Mutations in a minibinder against a bacterial TNase-like protein

The target is a bacterial TNase-like domain-containing protein.

Target sequence: MLRGNRSYIRFLLSLVLLVTLQACASDYGSADNPKTGYLYGPVIGITDGDTLTILSPIKKQVKIRLAEIHTPERGQPFGTSAKEQLSDMVFQKDIAIKLVDIDRYERIVGRVYVGDLDVNAELVRIGAPWVYRKYAKDFGLYELEDEARDAKRGLWSQSPQIPPWEWRRR

Starting binder sequence: SMSEEKMMRLLERLYIILLQMMKGNGGKLTEEEIEYAVAVVGRRMEEAREEAEREEAERKRQQ

The predicted pose of the binder on its target:
């Protein structure tokens, strides 16, 4: 059992040391420089349009939440469509995830890629989610959302739309 | 103080993150990558501690 903050810090440092020693035993070739903060794993499940599950090397299921976007909830119009769009892009594929955060539900929050495909951006382009503007840092996502609005794709094919952060405040 | 169970789950999360970063890097991690993962998980741990403190204060106010 951990004893206060000092005990967990020592445990954390030991864990980091163990991983570092294992990493030093392997030779990293001259491939493209690794990008800081990227995780990799196979997609084994889709929860909804902004949440998927990967399998870790220790066979543990890990929830990934797509950063900076929100898809409709299951009870909202287009919720099933958003889930199907995400599934078509990523299900049963190996993905790369740029780590952004860990949320209060202990999900990894990140930007998701299949090869060169930016999955978060592609979902926005086809009108599947809203961009979460309060904290979104990728200005290209705003441009893609505007494109989807102008083309009346997905969410934007009908009016009015209630985004999830407004829906939750009701 | 944050529950020991939640702390252990977040440490396990950090371990998994580091393993998954290594998977893409030929089994290697840079010091920068380790510091990045530790910073992200550490921020979540601090937030969880603050949340627990707020919840405890609210319970006492209701007694």
């Amino acid at each position: 059992m951990l004893r206060g903050n000092r005990s967990y810090i020592r445990f954390l440092l030991s864990l980091v040391l163990l991983v570092t020693l294992q990493a030093c035993a392997s030779d990293y070739g001259s491939a493209d420089n690794p990008k800081t903060g990227y995780l990799y794993g196979p997609v084994i499940g889709i929860t909804d349009g902004d949440t998927l599950t990967i399998l870790s090397p220790i066979k543990k299921q890990v929830k990934i939440r797509l950063a900076e976007i929100h898809t409709p909830e299951r009870g909202q119009p287009f919720g099933t469509s958003a889930k199907e769009q995400l599934s078509d892009m990523v299900f049963q594929k190996d993905i790369a995830i740029k780590l952004v955060d860990i949320d209060r539900y202990e999900r990894i929050v990140g930007r998701v890629y299949v090869g060169d495909l930016d999955v978060n951006a592609e979902l926005v382009r086809i009108g599947a989610p809203w961009v979460y503007r309060k904290y979104a840092k990728d200005f290209g996502l705003y441009e893609l959302e505007d494109e989807a609005r102008d083309a009346k794709r997905g969410l934007w094919s009908q009016s009015p739309q209630i985004p999830p952060w407004e829906w939750r405040r009701r | 103080s944050m529950s020991e169970e939640k702390m252990m789950r977040l440490l396990e999360r950090l371990y998994i993150i580091l393993l998954q970063m290594m998977k893409g890097n030929g089994g290697k991690l840079t010091e920068e990558e380790i510091e990045y993962a530790v910073a992200v998980v550490g921020r979540r741990m601090e937030e969880a501690r603050e949340e627990a403190e707020r919840e405890e204060a609210e319970r006492k106010r209701q007694q």

All structures and effects on binding described here are computed estimates, and none has been measured.

Round 1 introduces I17M and I34L into the starting binder, and the result scores far below it. In the starting design, I17 on helix 1 rests against target strand residues L39, L99 and I108, while I34 on helix 2 meets target V16. The variant has no reliably placed complex. Both mutations stay hydrophobic, so side-chain shape may matter at one or both sites. The starting design remains the template, the best design so far and the basis for the next round.

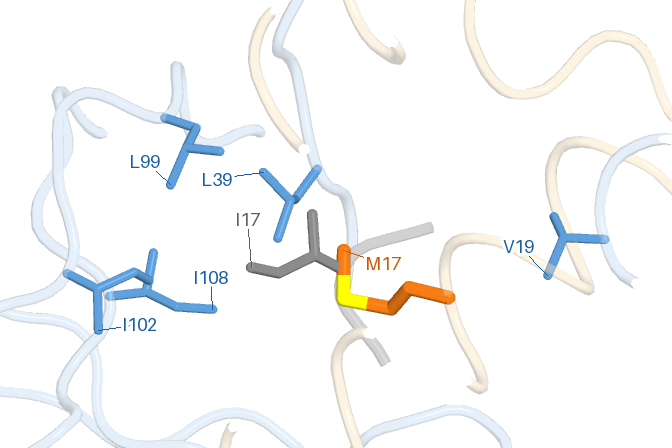
I17M near target L39, L99 and I108, with the old side chain in gray, the new one in orange and target residues in blue. In every panel, a dashed line is a polar contact in that particular model; a bond that most other predictions lack is treated as absent in the text.

Round 2 combines L11R, I17R and K28A, for a large predicted loss. Binder L11 normally contacts target F11 and L12, and loop residue K28 has no consistent partner. The variant cannot be positioned with confidence. Placing arginine against the nonpolar partners of positions 11 and 17 is a plausible cause, since burying a charge is costly.

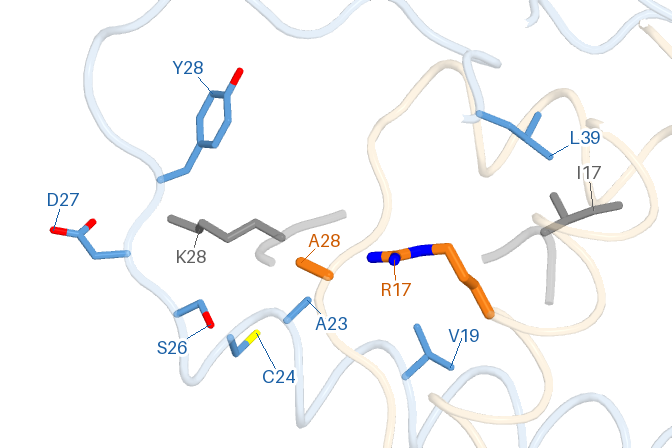
I17R and K28A, with target V19, Y28 and L39.

With R13L and E31P in round 3, computed binding goes up. R13, on helix 1, hydrogen-bonds to the backbone of target E106 and touches I108. Leucine gives up that bond but reaches both I102 and I108, a nonpolar pair well suited to it. Binder M7 and L11 also pick up target I9. Position 31 in helix 2 makes no lasting contact before or after, so L13 is the likelier contributor, although the two are not tested apart. This variant becomes the template.

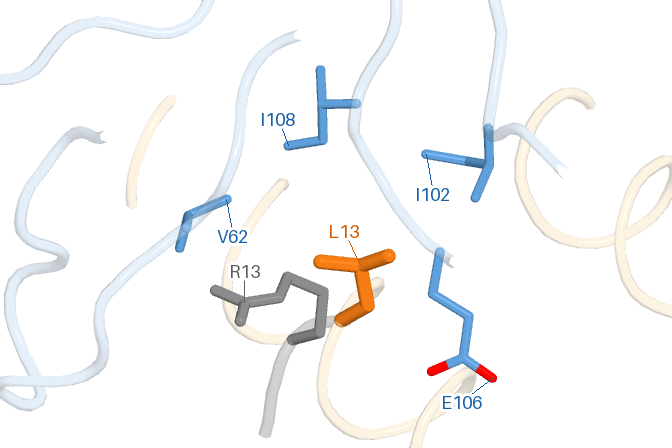
R13L among target V62, I102, E106 and I108.

Round 4 tests K23Q and E51D and scores level with the template. Binder K23 only grazes target Y40, G41 and P42, whereas glutamine settles against P57. On helix 2, the shorter aspartate loses the salt bridge from E51 to target R104. These changes may be minor or may cancel, and neither mutation is kept.

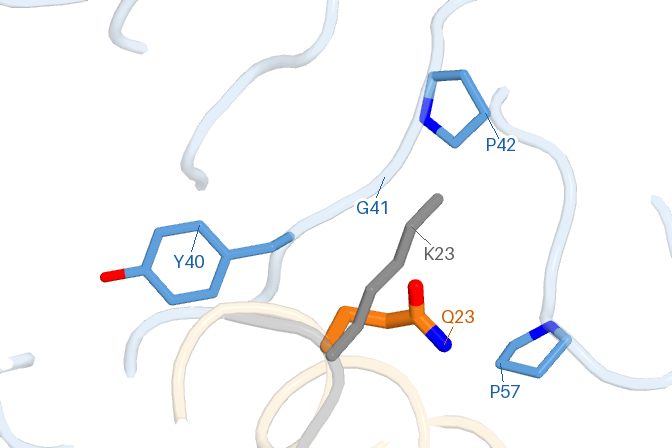
K23Q beside target Y40, G41, P42 and P57.

In round 5, R9Q and L14Y are predicted to weaken binding. Glutamine at binder position 9 still touches target E106 but cannot form arginine's salt bridge, and tyrosine at 14 retains leucine's contact with target V16. Binder K6 forms a bridge to E106 instead, while L10 loses E106 and L11 loses target I9. The new charge pair may be an incomplete substitute, or the bulkier tyrosine may fit poorly.

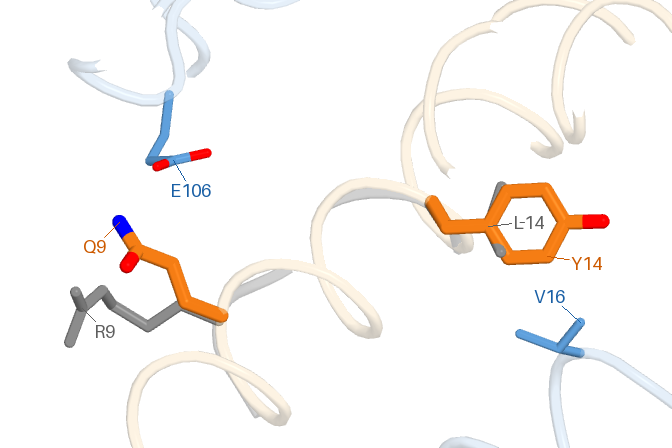
R9Q and L14Y, with target E106 and V16.

Round 6, with M7F and K23S, leaves computed binding about unchanged. Binder positions 7 and 11 both lose contact with target I9, and serine at 23 only skims target Y40 and P57. The I9 contacts and the lysine side chain therefore seem to contribute little. The template stays as it is.

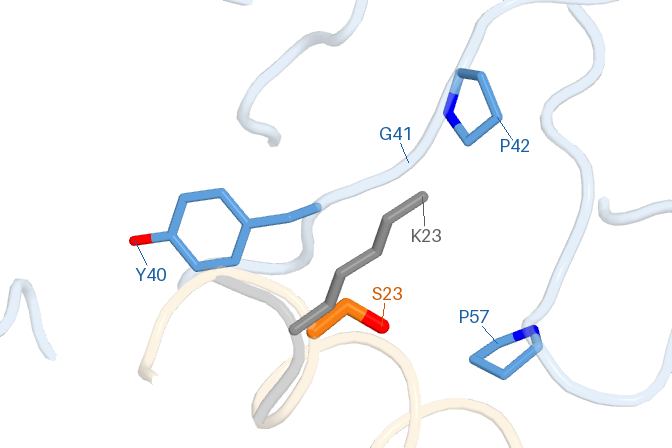
K23S near target Y40, G41, P42 and P57.

The predicted effect of R9Q, L29R and R44E in round 7 is strongly negative, and no dependable binding mode emerges. Besides removing the bridge to target E106, the set puts a charge on binder loop position 29, near target V19, A23 and C24. It also reverses the charge of binder R44, which lies against target I102 and R104. Acidic target D101, D103 and E106 could disfavor that glutamate, but the individual effects are unresolved.

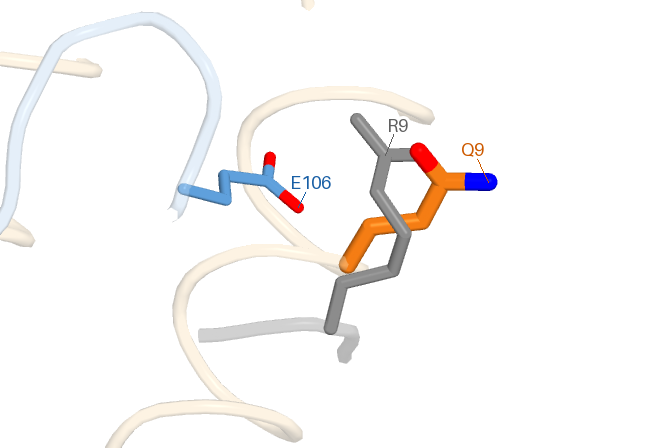
R9Q with target E106, the variant overlaid on the template's pose.

Round 8 brings M7A, Q20L and Y36E, and yields a predicted gain. Binder position 20 keeps its main-chain hydrogen bond to target Y40 and its contacts with L39 and P57, while exchanging S56 for I54. Leucine plausibly suits this hydrophobic patch better than a polar amide does. A7 no longer reaches target I9, and E36 loses tyrosine's hydrogen bond to the target L99 backbone, only brushing G37 and L99. The contacts point toward L20 without isolating it. All three mutations enter the template.

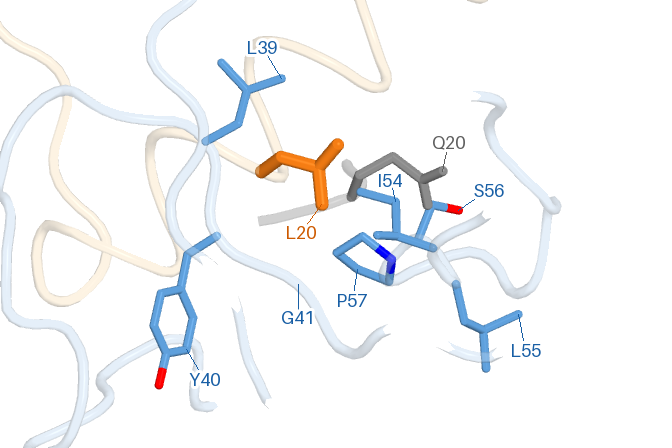
Q20L among target L39, Y40, I54, S56 and P57.

Round 9 applies I17F, G27W and V41M, and computed binding drops sharply. In the template, I17 contacts target L39 and I108, loop residue G27 has no regular partner, and V41 lightly touches target I102. The variant's placement is uncertain. Every mutation adds bulk, which could crowd the interface, and replacing glycine could also strain the binder's loop.

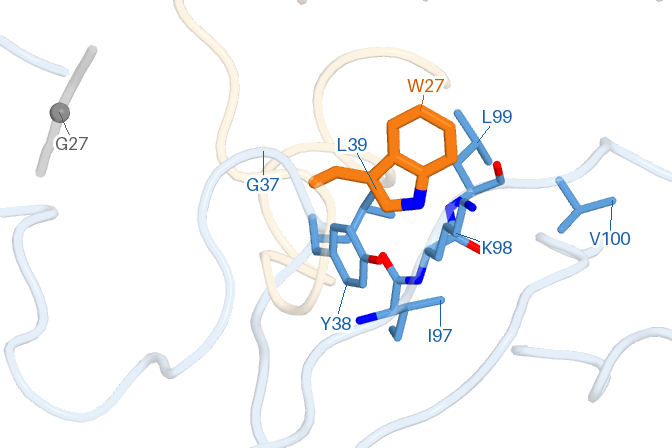
G27W near target G37, Y38, L39 and L99, overlaid on the template's pose.

L19F, M21Q and R43Q, in round 10, score far below the template. Binder L19 normally lies against target P57 and M21 against target L39. R43, on helix 2, hydrogen-bonds to the target V100 backbone and pairs with D101. No trustworthy arrangement is found for the variant. Making a hydrophobic contact polar while also removing a salt bridge could account for this.

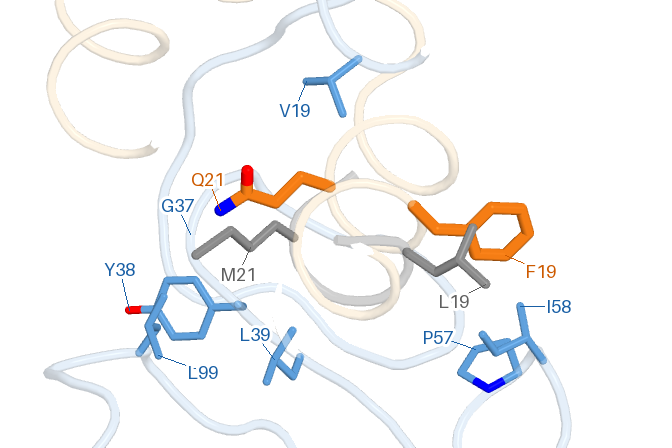
L19F and M21Q, with target L39, P57 and I58.

Round 11 pairs L14I with E33H, and the predicted effect is negative. Isoleucine reaches target V16, which binder L14 does not consistently contact in this template. Histidine loses the hydrogen bond from binder E33 to the target G37 backbone and only grazes T36 and G37. That loss may contribute, as may isoleucine's lower preference for helices.

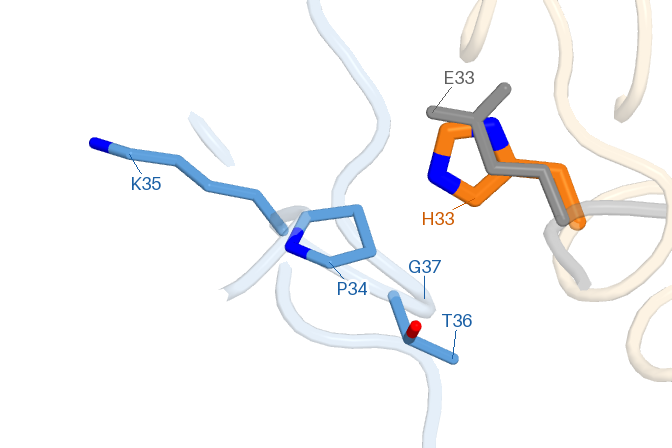
E33H beside target P34, K35, T36 and G37.

In round 12, L19F and G27M produce a predicted loss. Phenylalanine keeps leucine's contact with target P57, and methionine in the binder's loop makes faint contact with target A25 and S30. The binder shifts on the target, and its R44 gains target D103. Either the larger ring or the loss of a flexible glycine could cause that displacement.

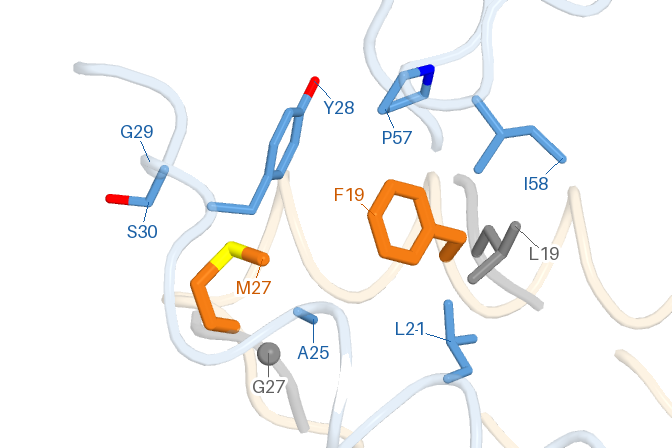
L19F and G27M, with target A25, S30, P57 and I58.

Round 13 makes L18M, G24K and R44Q, which together are predicted to weaken binding. Binder M18 adds target V16 to the existing V19 contact, and K24 rests on target Y40, which glycine hardly reaches. Q44 keeps target I102 but trades R104 for D103. Binder K6 and E12 also gain polar links to target E106 and Y8, respectively. These added contacts do not explain the decline, though removing positive charge near the target's acidic residues may play a part.

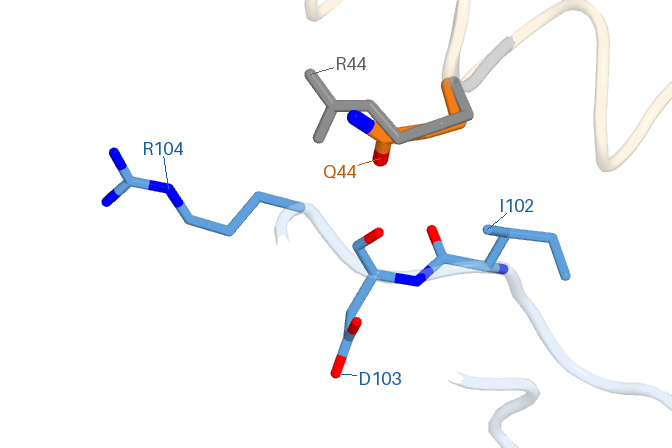
R44Q next to target I102, D103 and R104.

Computed binding goes down with L10R and E33Q in round 14. Binder L10 lies against target E106, but arginine makes no stable contact there despite its complementary charge, and neighboring R9 loses its close packing with E106. Q33 touches target G37 without glutamate's backbone hydrogen bond. Disturbed packing around E106 is one possible reason for the result.

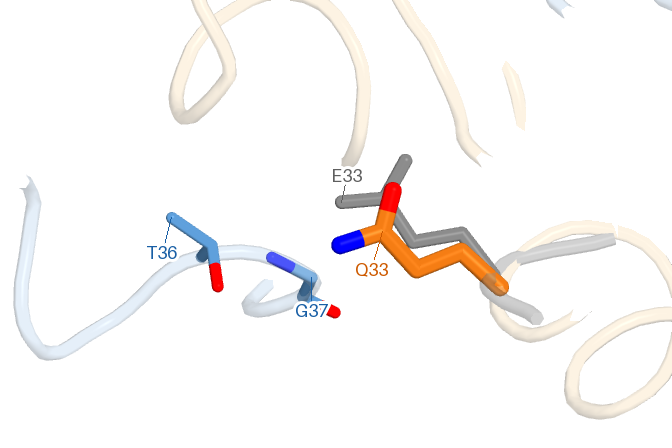
E33Q beside target T36 and G37.

Round 15 combines Y15F, M22A and E33M, with no clear predicted gain or loss. Binder F15 keeps tyrosine's contacts with target V19 and I58 and adds L15 and L18, while binder L19 gains target I58. Position 22 remains marginal. M33 touches target G37 without a hydrogen bond, so that bond is either dispensable or offset by better hydrophobic packing. Its loss alone may therefore not explain rounds 11 and 14. The template is retained.

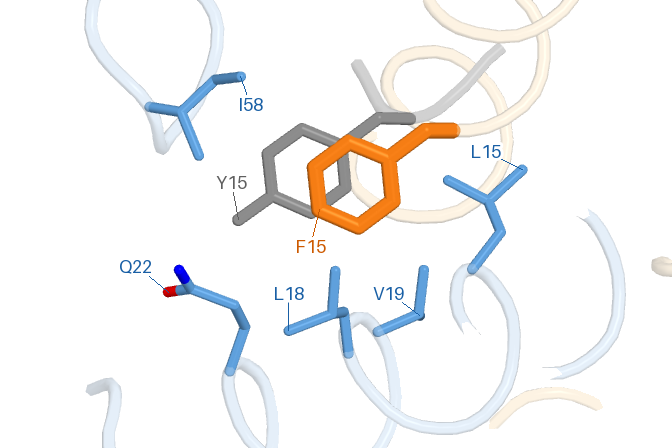
Y15F among target L15, L18, V19, Q22 and I58.

For Y15W, I17L and M21V in round 16, the predicted loss is large, and the binder's position becomes indeterminate. Tryptophan enlarges the ring facing target V19 and I58. Leucine at 17 and valine at 21 reshape two side chains that share target L39. All three are hydrophobic, which suggests that this face of helix 1 needs a close steric fit as well as nonpolar chemistry.

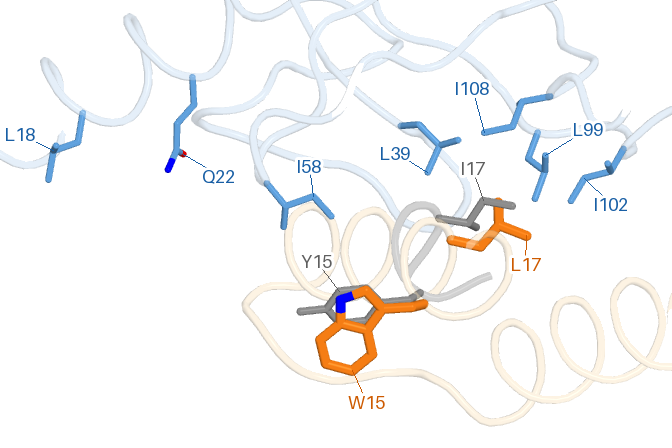
Y15W and I17L, with target L39, I58, L99 and I108.

Round 17 introduces E12R, I17Q and L18K, and scores well below the template, by a wide margin. Binder E12 normally forms a salt bridge with target K60, which arginine would be expected to repel. The other mutations put polar groups against target L39, I108 and V19. The complex is too uncertain to show new contacts, and any of these mismatches could be responsible.

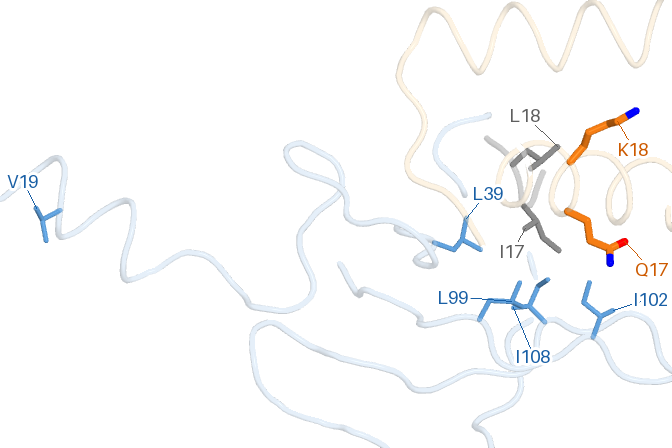
I17Q and L18K, with target V19, L39 and I108.

With L14I, K23R and N25M in round 18, computed binding falls steeply, and no well-defined complex results. In the template, K23 rests on target Y40, while L14 and loop residue N25 have no consistent partners. The contacts offer little explanation, especially as position 23 tolerates glutamine and serine in an earlier template. L14I also appears in the loss of round 11, but is never tested alone.

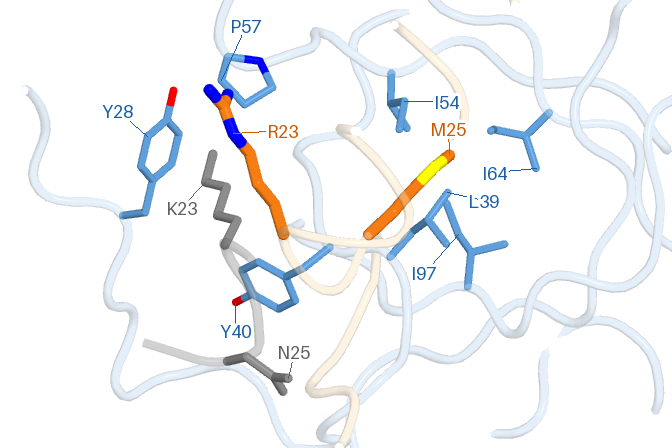
K23R and N25M near target Y28, Y40 and P57, overlaid on the template's pose.

The best design is the template from round 8, carrying M7A, R13L, Q20L, E31P and Y36E. It scores far above the starting binder, and its interface is predicted with confidence.

Final binder sequence: SMSEEKAMRLLELLYIILLLMMKGNGGKLTPEEIEEAVAVVGRRMEEAREEAEREEAERKRQQ

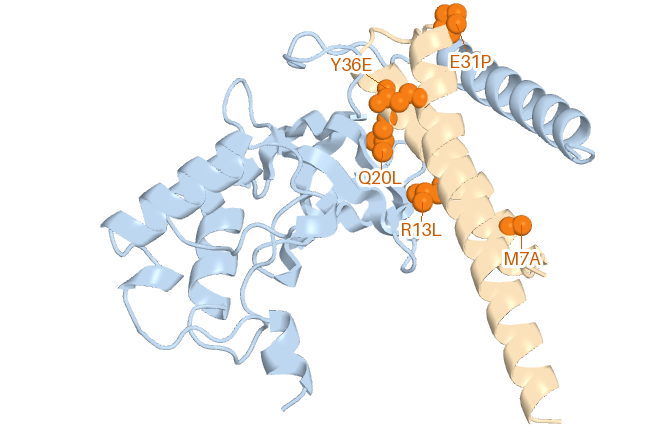
The final complex, with the target in pale blue, the binder in pale orange and side chains that differ from the start as orange spheres.

For this target, the predictions favor a closely fitted hydrophobic face on binder helix 1. L13 covers target I102 and I108, I17 meets L39 and I108, and M21 shares L39. L20 contacts target L39, I54 and P57 while hydrogen-bonding to Y40 through its backbone. Binder I16 and L19 cover the target region from P57 to V62, and L18 meets target V19. Position 15 accepts tyrosine or phenylalanine. On helix 2, V40 adds nonpolar contact with target L99 and I102.

Around this core, the predictions favor keeping binder R9 paired with target E106, E12 with K60 and R43 with D101, along with L10 against E106 and R44 against I102 and R104. Binder positions 7, 22 and 36 appear more permissive. The changes to avoid are polar or charged residues on the hydrophobic face, charge reversals at its edges and bulky replacements of loop residue G27. Above all, the predictions favor retaining I17: every variant that replaces it shows a large predicted loss, although each also carries other mutations.